# Mutating an antibody Fv against a ThiS family protein

The target was a ThiS family protein from Ruegeria arenilitoris, a member of a family of small sulfur carriers with a ubiquitin-like fold. The site was a face made mostly of strands, bordered by loops and a short helical stretch.

Target sequence: MVEVHLWSGLRSLTGGREVVEIQAETTGELLRELVRLHPQLQAPIDAGVSVAVNGRIIAAGLSEPIPEGAEVYLMQRLRGG

Starting Fv: VH: QVQLVQSGAEVKKPGSSVKVSCKASGGNFSISRLSWVRQAPGQGLEWMGWIILMLDSENYAQKFQGRVIITADESSNTAYMELNSLKSEDTAVYYCAKRGYGPDSSGRSYSIRALAIWGQGTMVTVSS VL: DIVLTQTPLSLPVSLGDQASISCRSSQSHVDSNGNDLLHWYLQKPGQSPKLLIYKASNRASGVPDRFSGSGSGTDFTLKISRVEAEDLGVYFCSQSDKYYRVTFGAGTKLELK

The predicted pose of the binder on its target:
């Protein structure tokens, strides 16, 4: 079980929740479970997100591992290049 | 490892404001929770609030709600704590602190949910 | 709102003594995996606090094994098996809630008799 912290712009899409508890072992599983529990998150996720796990931004793979009890941040993807 | 370096000591008059800076080096500060904690001379520790810049999220202790503003600047890797309407009771050392990572007793690396990394502190004296 | 009660507030010791410090919380707070969100810090004079124990019983990096934390729910204990001069200072317990808000105990001063 991990706690996924959502950026402020997503709160209206999760009933006002800032944190969602997810059982997931990979980034792909995490994103799928987020959408399963909160279908309105599909559009922001399709638009692009970054995932940070325990203070580190994770490479853009769907198979990246998420340790048990990790602090996960779902961030709006910011691109300068 | 992340280091937190704070701005220098300040002497302020009652009714004014103070803004203390906390610059991080050795890590991406904007994607972690940073807290501010103060300690009056000879007293205990008092949590003031936290910020997570990349989530546009903050939380303040009720005692400071309305008087404290915590901000951060990603480009300079610096957080700020502004305390308004200063009183003599606000004389304290102000610390920034954040979570870190480290092995538990079993040797595995985990996120430490406690405040593992502390700045050196900034003395703010409020006197007329 | 969490209230943490530390006892004793002052603990005079001789070097080599065993020391025991209690922290009682008004509320139980655990993470999603059931770990108690109770932590211990040591602050030496003129220094920033240093994390000793996190999640009730886990020693932070570099903390000697003479320090041990125990307890669950609302009752927690920090023990030092043999006090050394470098252990003198003020010990704080701390608890965070589900919104990551933090409360500190009033502190226990470990000092020489």
């Amino acid at each position: 079980m991990v706690e996924v912290h959502l950026w402020s712009g997503l709160r209206s899409l999760t009933g006002g929740r800032e944190v969602v508890e997810i059982q997931a072992e990979t980034t792909g599983e995490l994103l799928r479970e987020l959408v399963r529990l909160h279908p309105q998150l599909q559009a922001p996720i399709d638009a692009g997100v970054s995932v940070a796990v325990n203070g580190r931004i994770i490479a853009a793979g769907l198979s990246e591992p998420i340790p048990e009890g990790a602090e996960v941040y779902l961030m709006q993807r910011l691109r300068g290049g | 490892q992340v280091q937190l370096v704070q701005s220098g000591a300040e002497v302020k008059k009652p009714g004014s404001s103070v803004k203390v800076s906390c610059k991080a080096s050795g890590g991406n500060f904007s994607i972690s929770r940073l807290s501010w904690v103060r300690q009056a001379p000879g007293q205990g520790l008092e949590w003031m609030g936290w910020i997570i810049l990349m989530l546009d999220s903050e939380n303040y202790a009720q005692k400071f709600q309305g008087r404290v503003i915590i901000t951060a600047d990603e480009s300079s890797n610096t957080a700020y704590m502004e305390l308004n309407s200063l009183k003599s009771e606000d004389t304290a050392v102000y610390y920034c602190a954040k979570r870190g990572y480290g092995p538990d007793s079993s040797g595995r690396s985990y996120s430490i949910r406690a405040l593992a990394i502390w700045g050196q502190g900034t003395m703010v004296t409020v006197s007329s | 709102d969490i209230v943490l009660t530390q006892t004793p507030l002052s603990l005079p010791v001789s070097l080599g003594d065993q020391a025991s410090i209690s922290c009682r919380s008004s509320q139980s707070h655990v993470d999603s995996n059931g770990n108690d969100l109770l932590h211990w810090y040591l602050q030496k004079p003129g220094q920033s606090p240093k994390l000793l124990i996190y999640k009730a019983s886990n020693r932070a990096s570099g903390v000697p094994d003479r320090f041990s934390g125990s307890g669950s729910g609302t009752d927690f204990t920090l023990k030092i098996s043999r006090v050394e001069a470098e252990d003198l200072g003020v010990y704080f317990c701390s608890q965070s809630d589900k919104y990551y808000r933090v409360t500190f105990g009033a502190g226990t001063k470990l000092e020489l008799k």

Binder residues are labeled HC (heavy chain) or LC (light chain), and numbering runs sequentially along each chain. Unlabeled residues, such as Glu71, are the target's. Every structure and binding effect here was predicted by computation, with nothing measured in the lab.

Each variant was built on and compared with the reference, the best design up to that point.

## 1. HC Tyr101→Gly and LC Asn33→Gly

HC Tyr101, in CDR-H3, lay against Asn54 and Gly55, while LC Asn33, in CDR-L1, only grazed Met1, Glu68 and Gly69. With both mutated to glycine, binding dropped, per the model.

Neither glycine kept a lasting contact, and the Fv shifted on the target. Losing the aromatic ring's cover over the loop was a plausible cause.

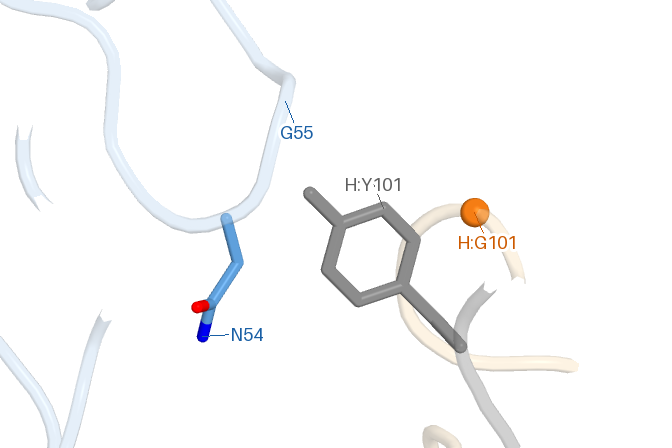
HC Tyr101→Gly beside Asn54 and Gly55, with the old side chain gray, the new one orange and target residues blue. Here and below, any dashes link polar atoms that lie close in one sampled model; the text follows the consensus of the predictions, so the two can differ.

## 2. HC Met54→Gly and HC Arg99→Pro

HC Met54, in CDR-H2, touched Met75 and Leu78, and HC Arg99, in CDR-H3, formed a salt bridge with Glu71. The predicted outcome of mutating them was a steep decline.

The variant could not be placed reliably on the target. Proline cannot pair with a carboxylate, and both substitutions alter backbone flexibility, so either might have hurt.

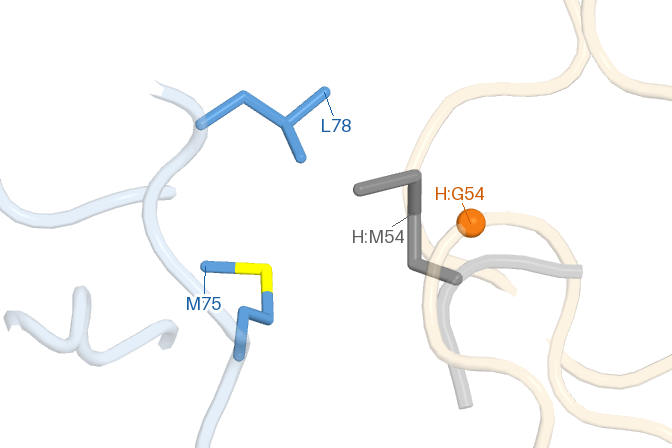
HC Met54→Gly with Met75 and Leu78.

## 3. HC Arg99→Glu and LC Ala60→Phe

This variant reversed the charge facing Glu71 and enlarged LC Ala60, a CDR-L2 residue without regular target contact. Its modelled grip loosened sharply.

Again no dependable binding geometry emerged. Repulsion between two glutamates was the likelier explanation, and both variants lacking HC Arg99 pointed to a need for that salt bridge.

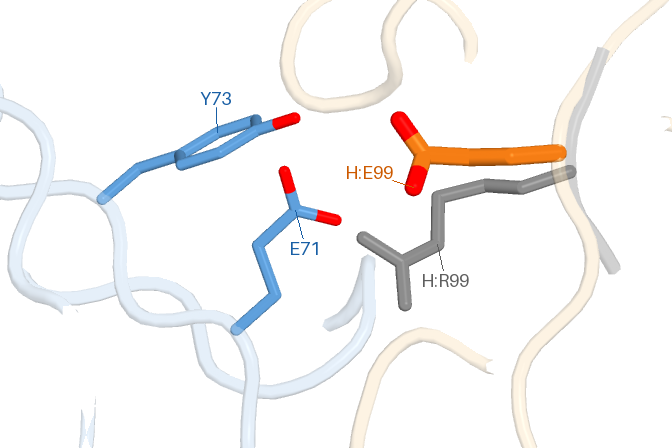
HC Arg99→Glu near Glu71 and Tyr73, with the variant laid onto the earlier design's pose.

## 4. HC Pro103→Arg and LC Tyr99→His

Neither HC Pro103, in CDR-H3, nor LC Tyr99, in CDR-L3, had engaged the target consistently. The bottom line was greatly improved predicted binding, and this variant became the reference.

The new side chains did not explain it: the histidine found no stable partner, and the arginine sat near the like-charged Arg56. However, HC Ser109 gained a hydrogen bond to Asn54, so removing the proline may have let CDR-H3 settle differently.

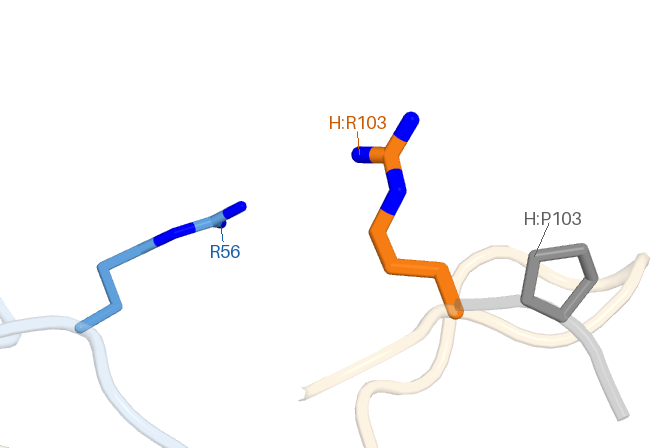
HC Pro103→Arg near Arg56, with the old binder laid onto the new pose.

## 5. HC Leu55→Met and HC Arg113→Lys

HC Leu55, in CDR-H2, nestled against His5, Trp7 and Tyr73 and made a backbone-to-backbone hydrogen bond with Ser8. HC Arg113, in CDR-H3, paired with Glu3 and bonded to the Gly69 backbone. Carrying both mutations, the Fv was expected to be a weaker binder than the reference.

Methionine reached Leu6 and Leu74 as well, but the backbone bond to Ser8 vanished, as did one from HC Asp56. Lysine only brushed Glu3 and Gly69, although HC Arg99 picked up Glu3. The extra packing apparently could not repay the lost polar contacts.

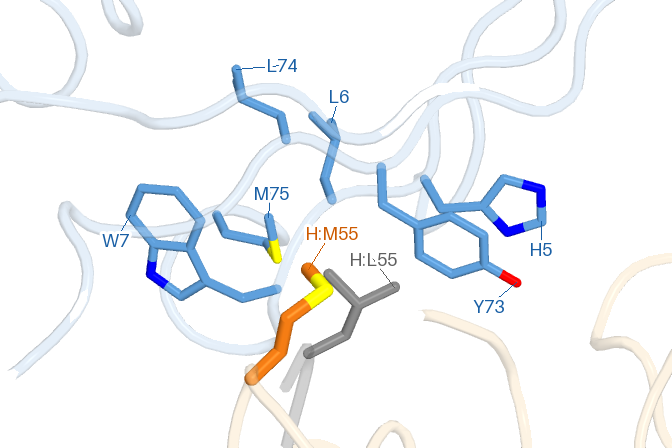
HC Leu55→Met among His5, Leu6, Trp7, Tyr73, Leu74 and Met75.

## 6. HC Ser109→Val and HC Ser111→Thr

In CDR-H3, HC Ser109 bonded to Asn54 through both backbone and side chain, and HC Ser111 bonded to Glu71. With these mutations, computed binding fell.

Valine, lacking a hydroxyl, kept only the backbone bond. Threonine switched to Asn54, and HC Tyr101 lost a hydrogen bond to Glu71, while LC Tyr100 gained one to His5. Branched side chains may have been too bulky for this polar network.

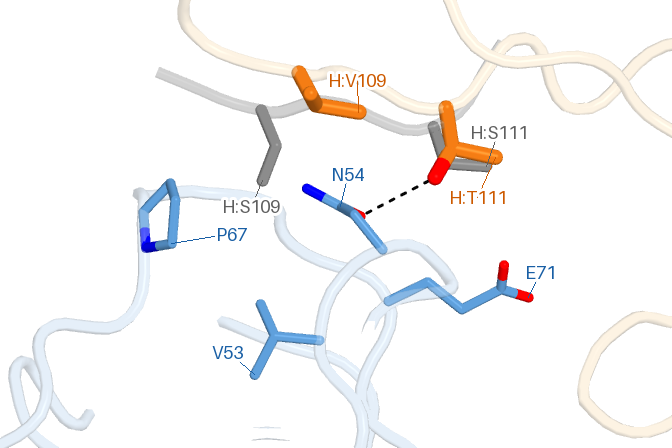
HC Ser109→Val and HC Ser111→Thr with Val53, Asn54, Pro67 and Glu71.

## 7. HC Asp56→Glu and HC Ser57→Gly

These CDR-H2 residues met the helical stretch: HC Asp56 held Ser8 through backbone and side chain, and HC Ser57 bonded to Arg11. Changing them brought a decline in predicted binding.

Glutamate still bonded to Ser8 but lost the backbone bond and close packing, and glycine let go of Arg11. Short polar side chains seemed to suit this edge.

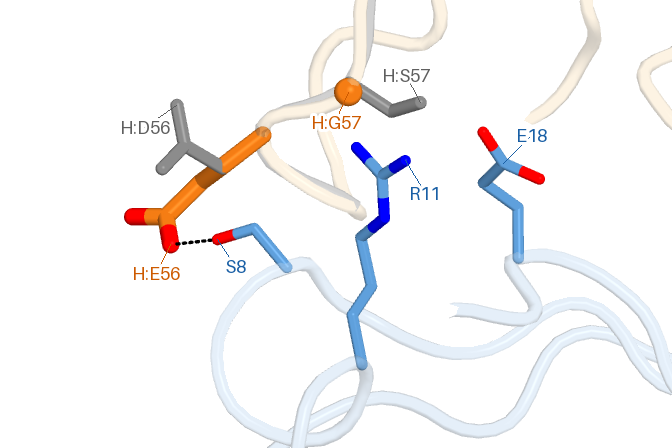
HC Asp56→Glu and HC Ser57→Gly with Ser8, Arg11 and Glu18.

## 8. LC Ser32→Tyr and LC Tyr100→Phe

LC Ser32, in CDR-L1, touched Glu21. LC Tyr100, in CDR-L3, rested on His5 and bonded to Glu3. The variant's computed grip neither tightened nor loosened appreciably, and the reference stayed.

Phenylalanine gave up the hydrogen bond but kept His5 and added Val19, while the new tyrosine reached Met1 alongside Glu21. Either both mutations were tolerated or their effects cancelled.

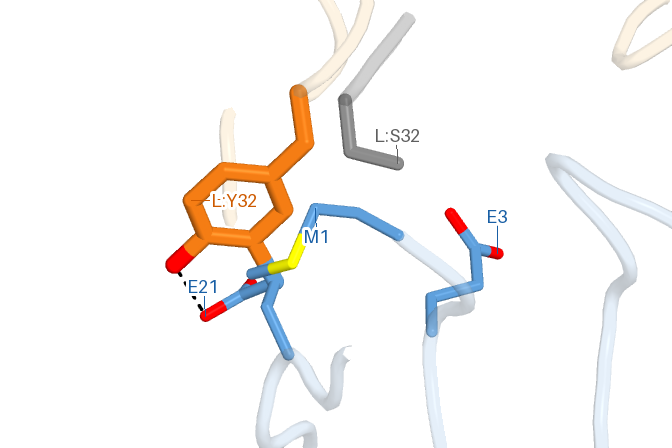
LC Ser32→Tyr with Met1, Glu3 and Glu21.

## 9. HC Leu55→Phe and HC Tyr101→Phe

HC Leu55 sat among His5, Trp7 and Tyr73, and HC Tyr101 covered Asn54 and Gly55 while bonding to Glu71. Putting phenylalanine at both came down to much poorer predicted binding.

The model found no convincing complex. A rigid ring may have crowded the leucine's niche, and the other phenylalanine had no hydroxyl to offer Glu71.

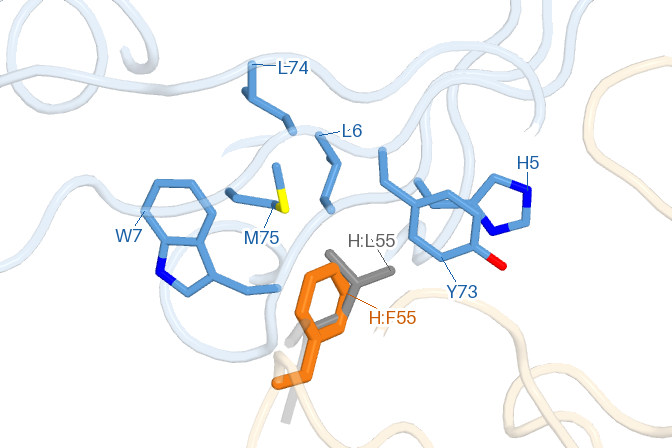
HC Leu55→Phe among His5, Leu6, Trp7, Tyr73, Leu74 and Met75.

## 10. HC Ile31→Glu and LC Ser32→Thr

HC Ile31, in CDR-H1, fitted against Gly55, Arg56, Ile57 and Met75, and LC Ser32 contacted Glu21. With this pair of mutations, the Fv was predicted to be a far weaker binder.

Its position on the target became uncertain. Forcing a charge against a largely nonpolar patch probably cost more than adding a methyl group to the serine.

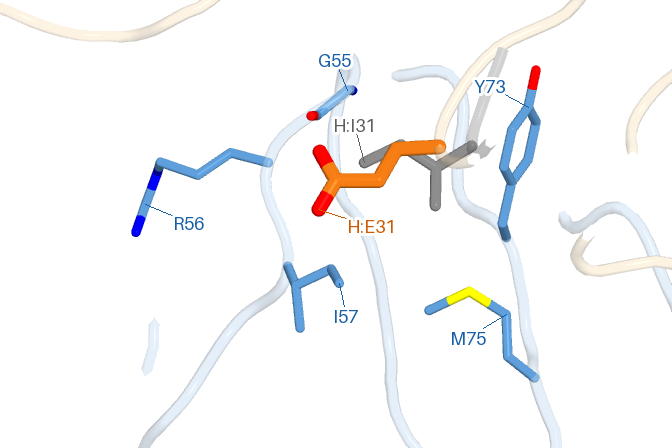
HC Ile31→Glu with Gly55, Arg56, Ile57, Tyr73 and Met75.

## 11. HC Met54→Ala and LC Asn33→Leu

HC Met54 now touched only Met75, and LC Asn33 still skimmed Met1, Glu68 and Gly69. After both were mutated, binding rose in the model, making this the new reference.

Alanine sufficed to contact Met75, leucine settled against Glu68 and Gly69, and LC Tyr100 gained a hydrogen bond to His5. The leucine may have filled space that asparagine left open. The result also suggested that losing methionine's bulk was not the main problem in variant 2.

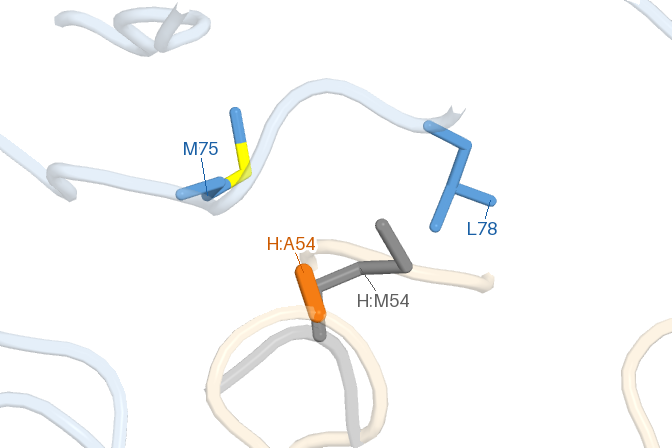
HC Met54→Ala with Met75 and Leu78.

## 12. HC Leu34→Tyr and LC Leu33→Ile

HC Leu34, in CDR-H1, made no persistent target contact, whereas LC Leu33 leaned on Glu68 and Gly69. The computed outcome was an improvement, and both mutations were carried forward.

Isoleucine kept the same partners, and tyrosine stayed off the target. Next door, HC Arg33 traded a hydrogen bond with His5 for one with Tyr73, and HC Ile31 lost contact with Tyr73. A subtle reshaping of CDR-H1 was possible, but the contacts gave no clear explanation.

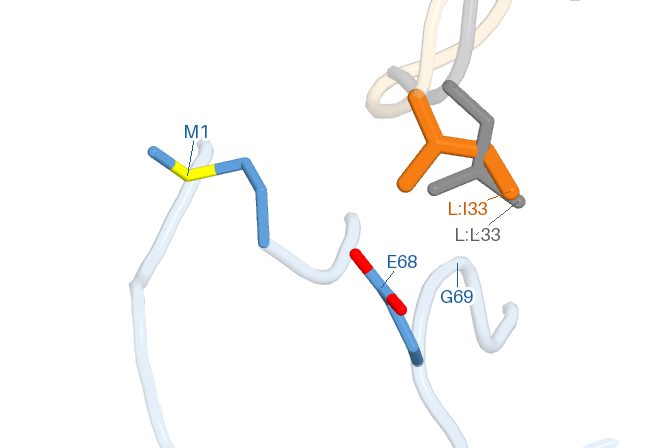
LC Leu33→Ile with Met1, Glu68 and Gly69.

## 13. HC Arg113→Glu and LC Tyr100→Trp

HC Arg113 formed its salt bridge with Glu3, and LC Tyr100 now touched His5 and bonded to Glu71. This variant's predicted grip was much looser.

The glutamate disengaged, and tryptophan retained only His5. The HC Arg33 bond to Tyr73 and HC Tyr101 packing against Glu71 also disappeared. Since removing the LC Tyr100 hydroxyl had been tolerated in variant 8, placing an acid near Glu3 was the stronger suspect, though tryptophan's size could have contributed.

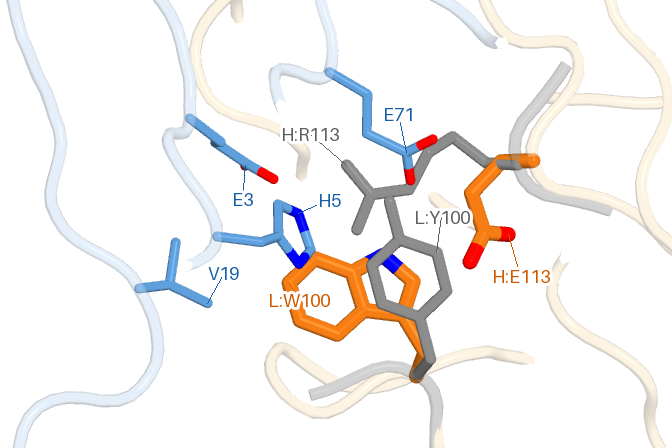
LC Tyr100→Trp and HC Arg113→Glu with Glu3, His5, Val19 and Glu71.

## 14. HC Ile31→Phe and HC Ser109→Thr

HC Ile31 spanned Ala52, Gly55, Arg56, Ile57 and Met75, and HC Ser109 held Asn54. The net result of these mutations was far poorer modelled binding.

Phenylalanine reached only Ile57 and Met75, suggesting that shape mattered as well as hydrophobicity. Threonine, like valine earlier, kept just the backbone bond to Asn54. It did so despite having a hydroxyl, which pointed to branching as a problem there.

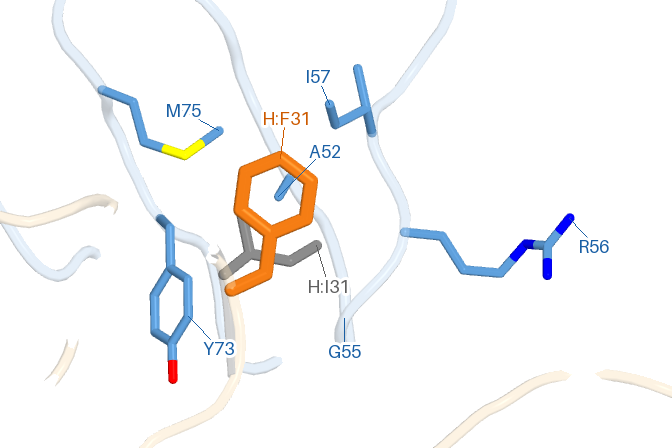
HC Ile31→Phe with Ala52, Gly55, Arg56, Ile57, Tyr73 and Met75.

## 15. HC Tyr101→Trp and LC Ser32→Trp

HC Tyr101 lay across Asn54, Gly55 and Glu71, bonding to the last. LC Ser32 bonded to the Met1 backbone and touched Val2 and Glu21. Carrying two tryptophans, the Fv was expected to bind more weakly than the reference.

HC Trp101 kept the packing but lost the Glu71 bond. LC Trp32 left Met1 and Val2, bonding to Glu3 and touching Val19 and Glu21. The larger rings seemingly did not compensate for the original hydrogen bonds.

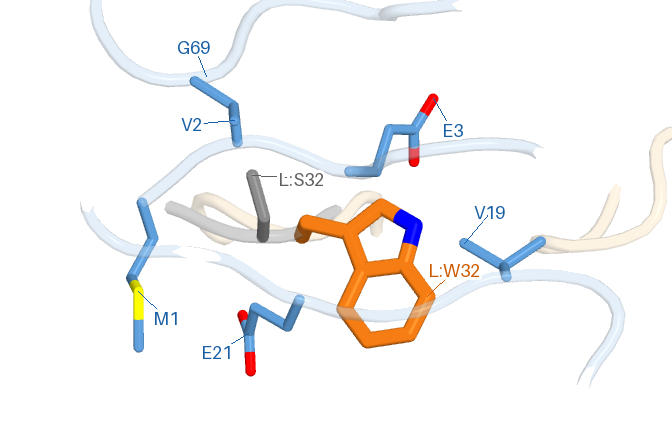
LC Ser32→Trp with Met1, Val2, Glu3, Val19, Glu21 and Gly69.

## The final design

Variant 12 was the overall best, with a confidently modelled interface and far better predicted binding than the start. It carried HC Leu34→Tyr, HC Met54→Ala, HC Pro103→Arg, LC Asn33→Ile and LC Tyr99→His. In this complex, LC His99 bonded to Glu18 and LC Lys98 paired with Glu21.

Final Fv: VH: QVQLVQSGAEVKKPGSSVKVSCKASGGNFSISRYSWVRQAPGQGLEWMGWIILALDSENYAQKFQGRVIITADESSNTAYMELNSLKSEDTAVYYCAKRGYGRDSSGRSYSIRALAIWGQGTMVTVSS VL: DIVLTQTPLSLPVSLGDQASISCRSSQSHVDSIGNDLLHWYLQKPGQSPKLLIYKASNRASGVPDRFSGSGSGTDFTLKISRVEAEDLGVYFCSQSDKHYRVTFGAGTKLELK

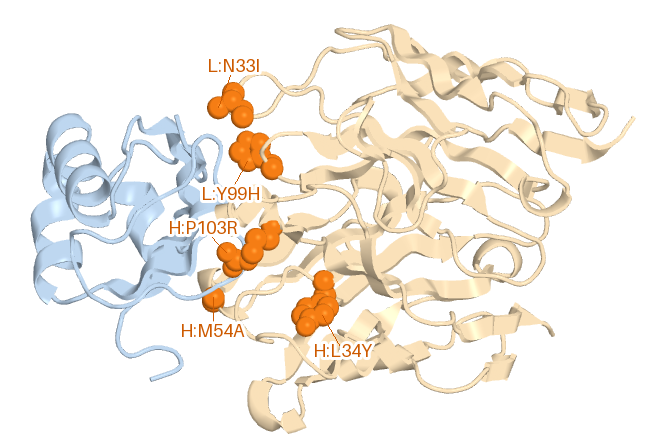
The final complex, with the target pale blue, the binder pale orange and side chains that differ from the start as orange spheres.

## What this target wants

Mutations always came in pairs, so preferences at single positions remain inferences. The predictions favored arginines at HC 99 and HC 113, facing Glu71 and Glu3. They favored branched aliphatic side chains on the nonpolar patches: isoleucine at HC 31 against Ile57 and Met75, leucine at HC 55 among His5, Trp7 and Tyr73, and leucine or isoleucine at LC 33 against Glu68 and Gly69. Alanine was enough at HC 54.

Polar contacts appeared to need a close fit, with HC Asp56 at Ser8, HC Ser57 at Arg11, HC Ser109 at Asn54 and HC Tyr101 at Glu71. Tyrosine or phenylalanine at LC 100 covered His5.

The predictions argued against acids facing the target's glutamates or its Ile57 patch, aromatic rings at HC 31 or HC 55, branching at HC 109, and glycine in place of contacting side chains.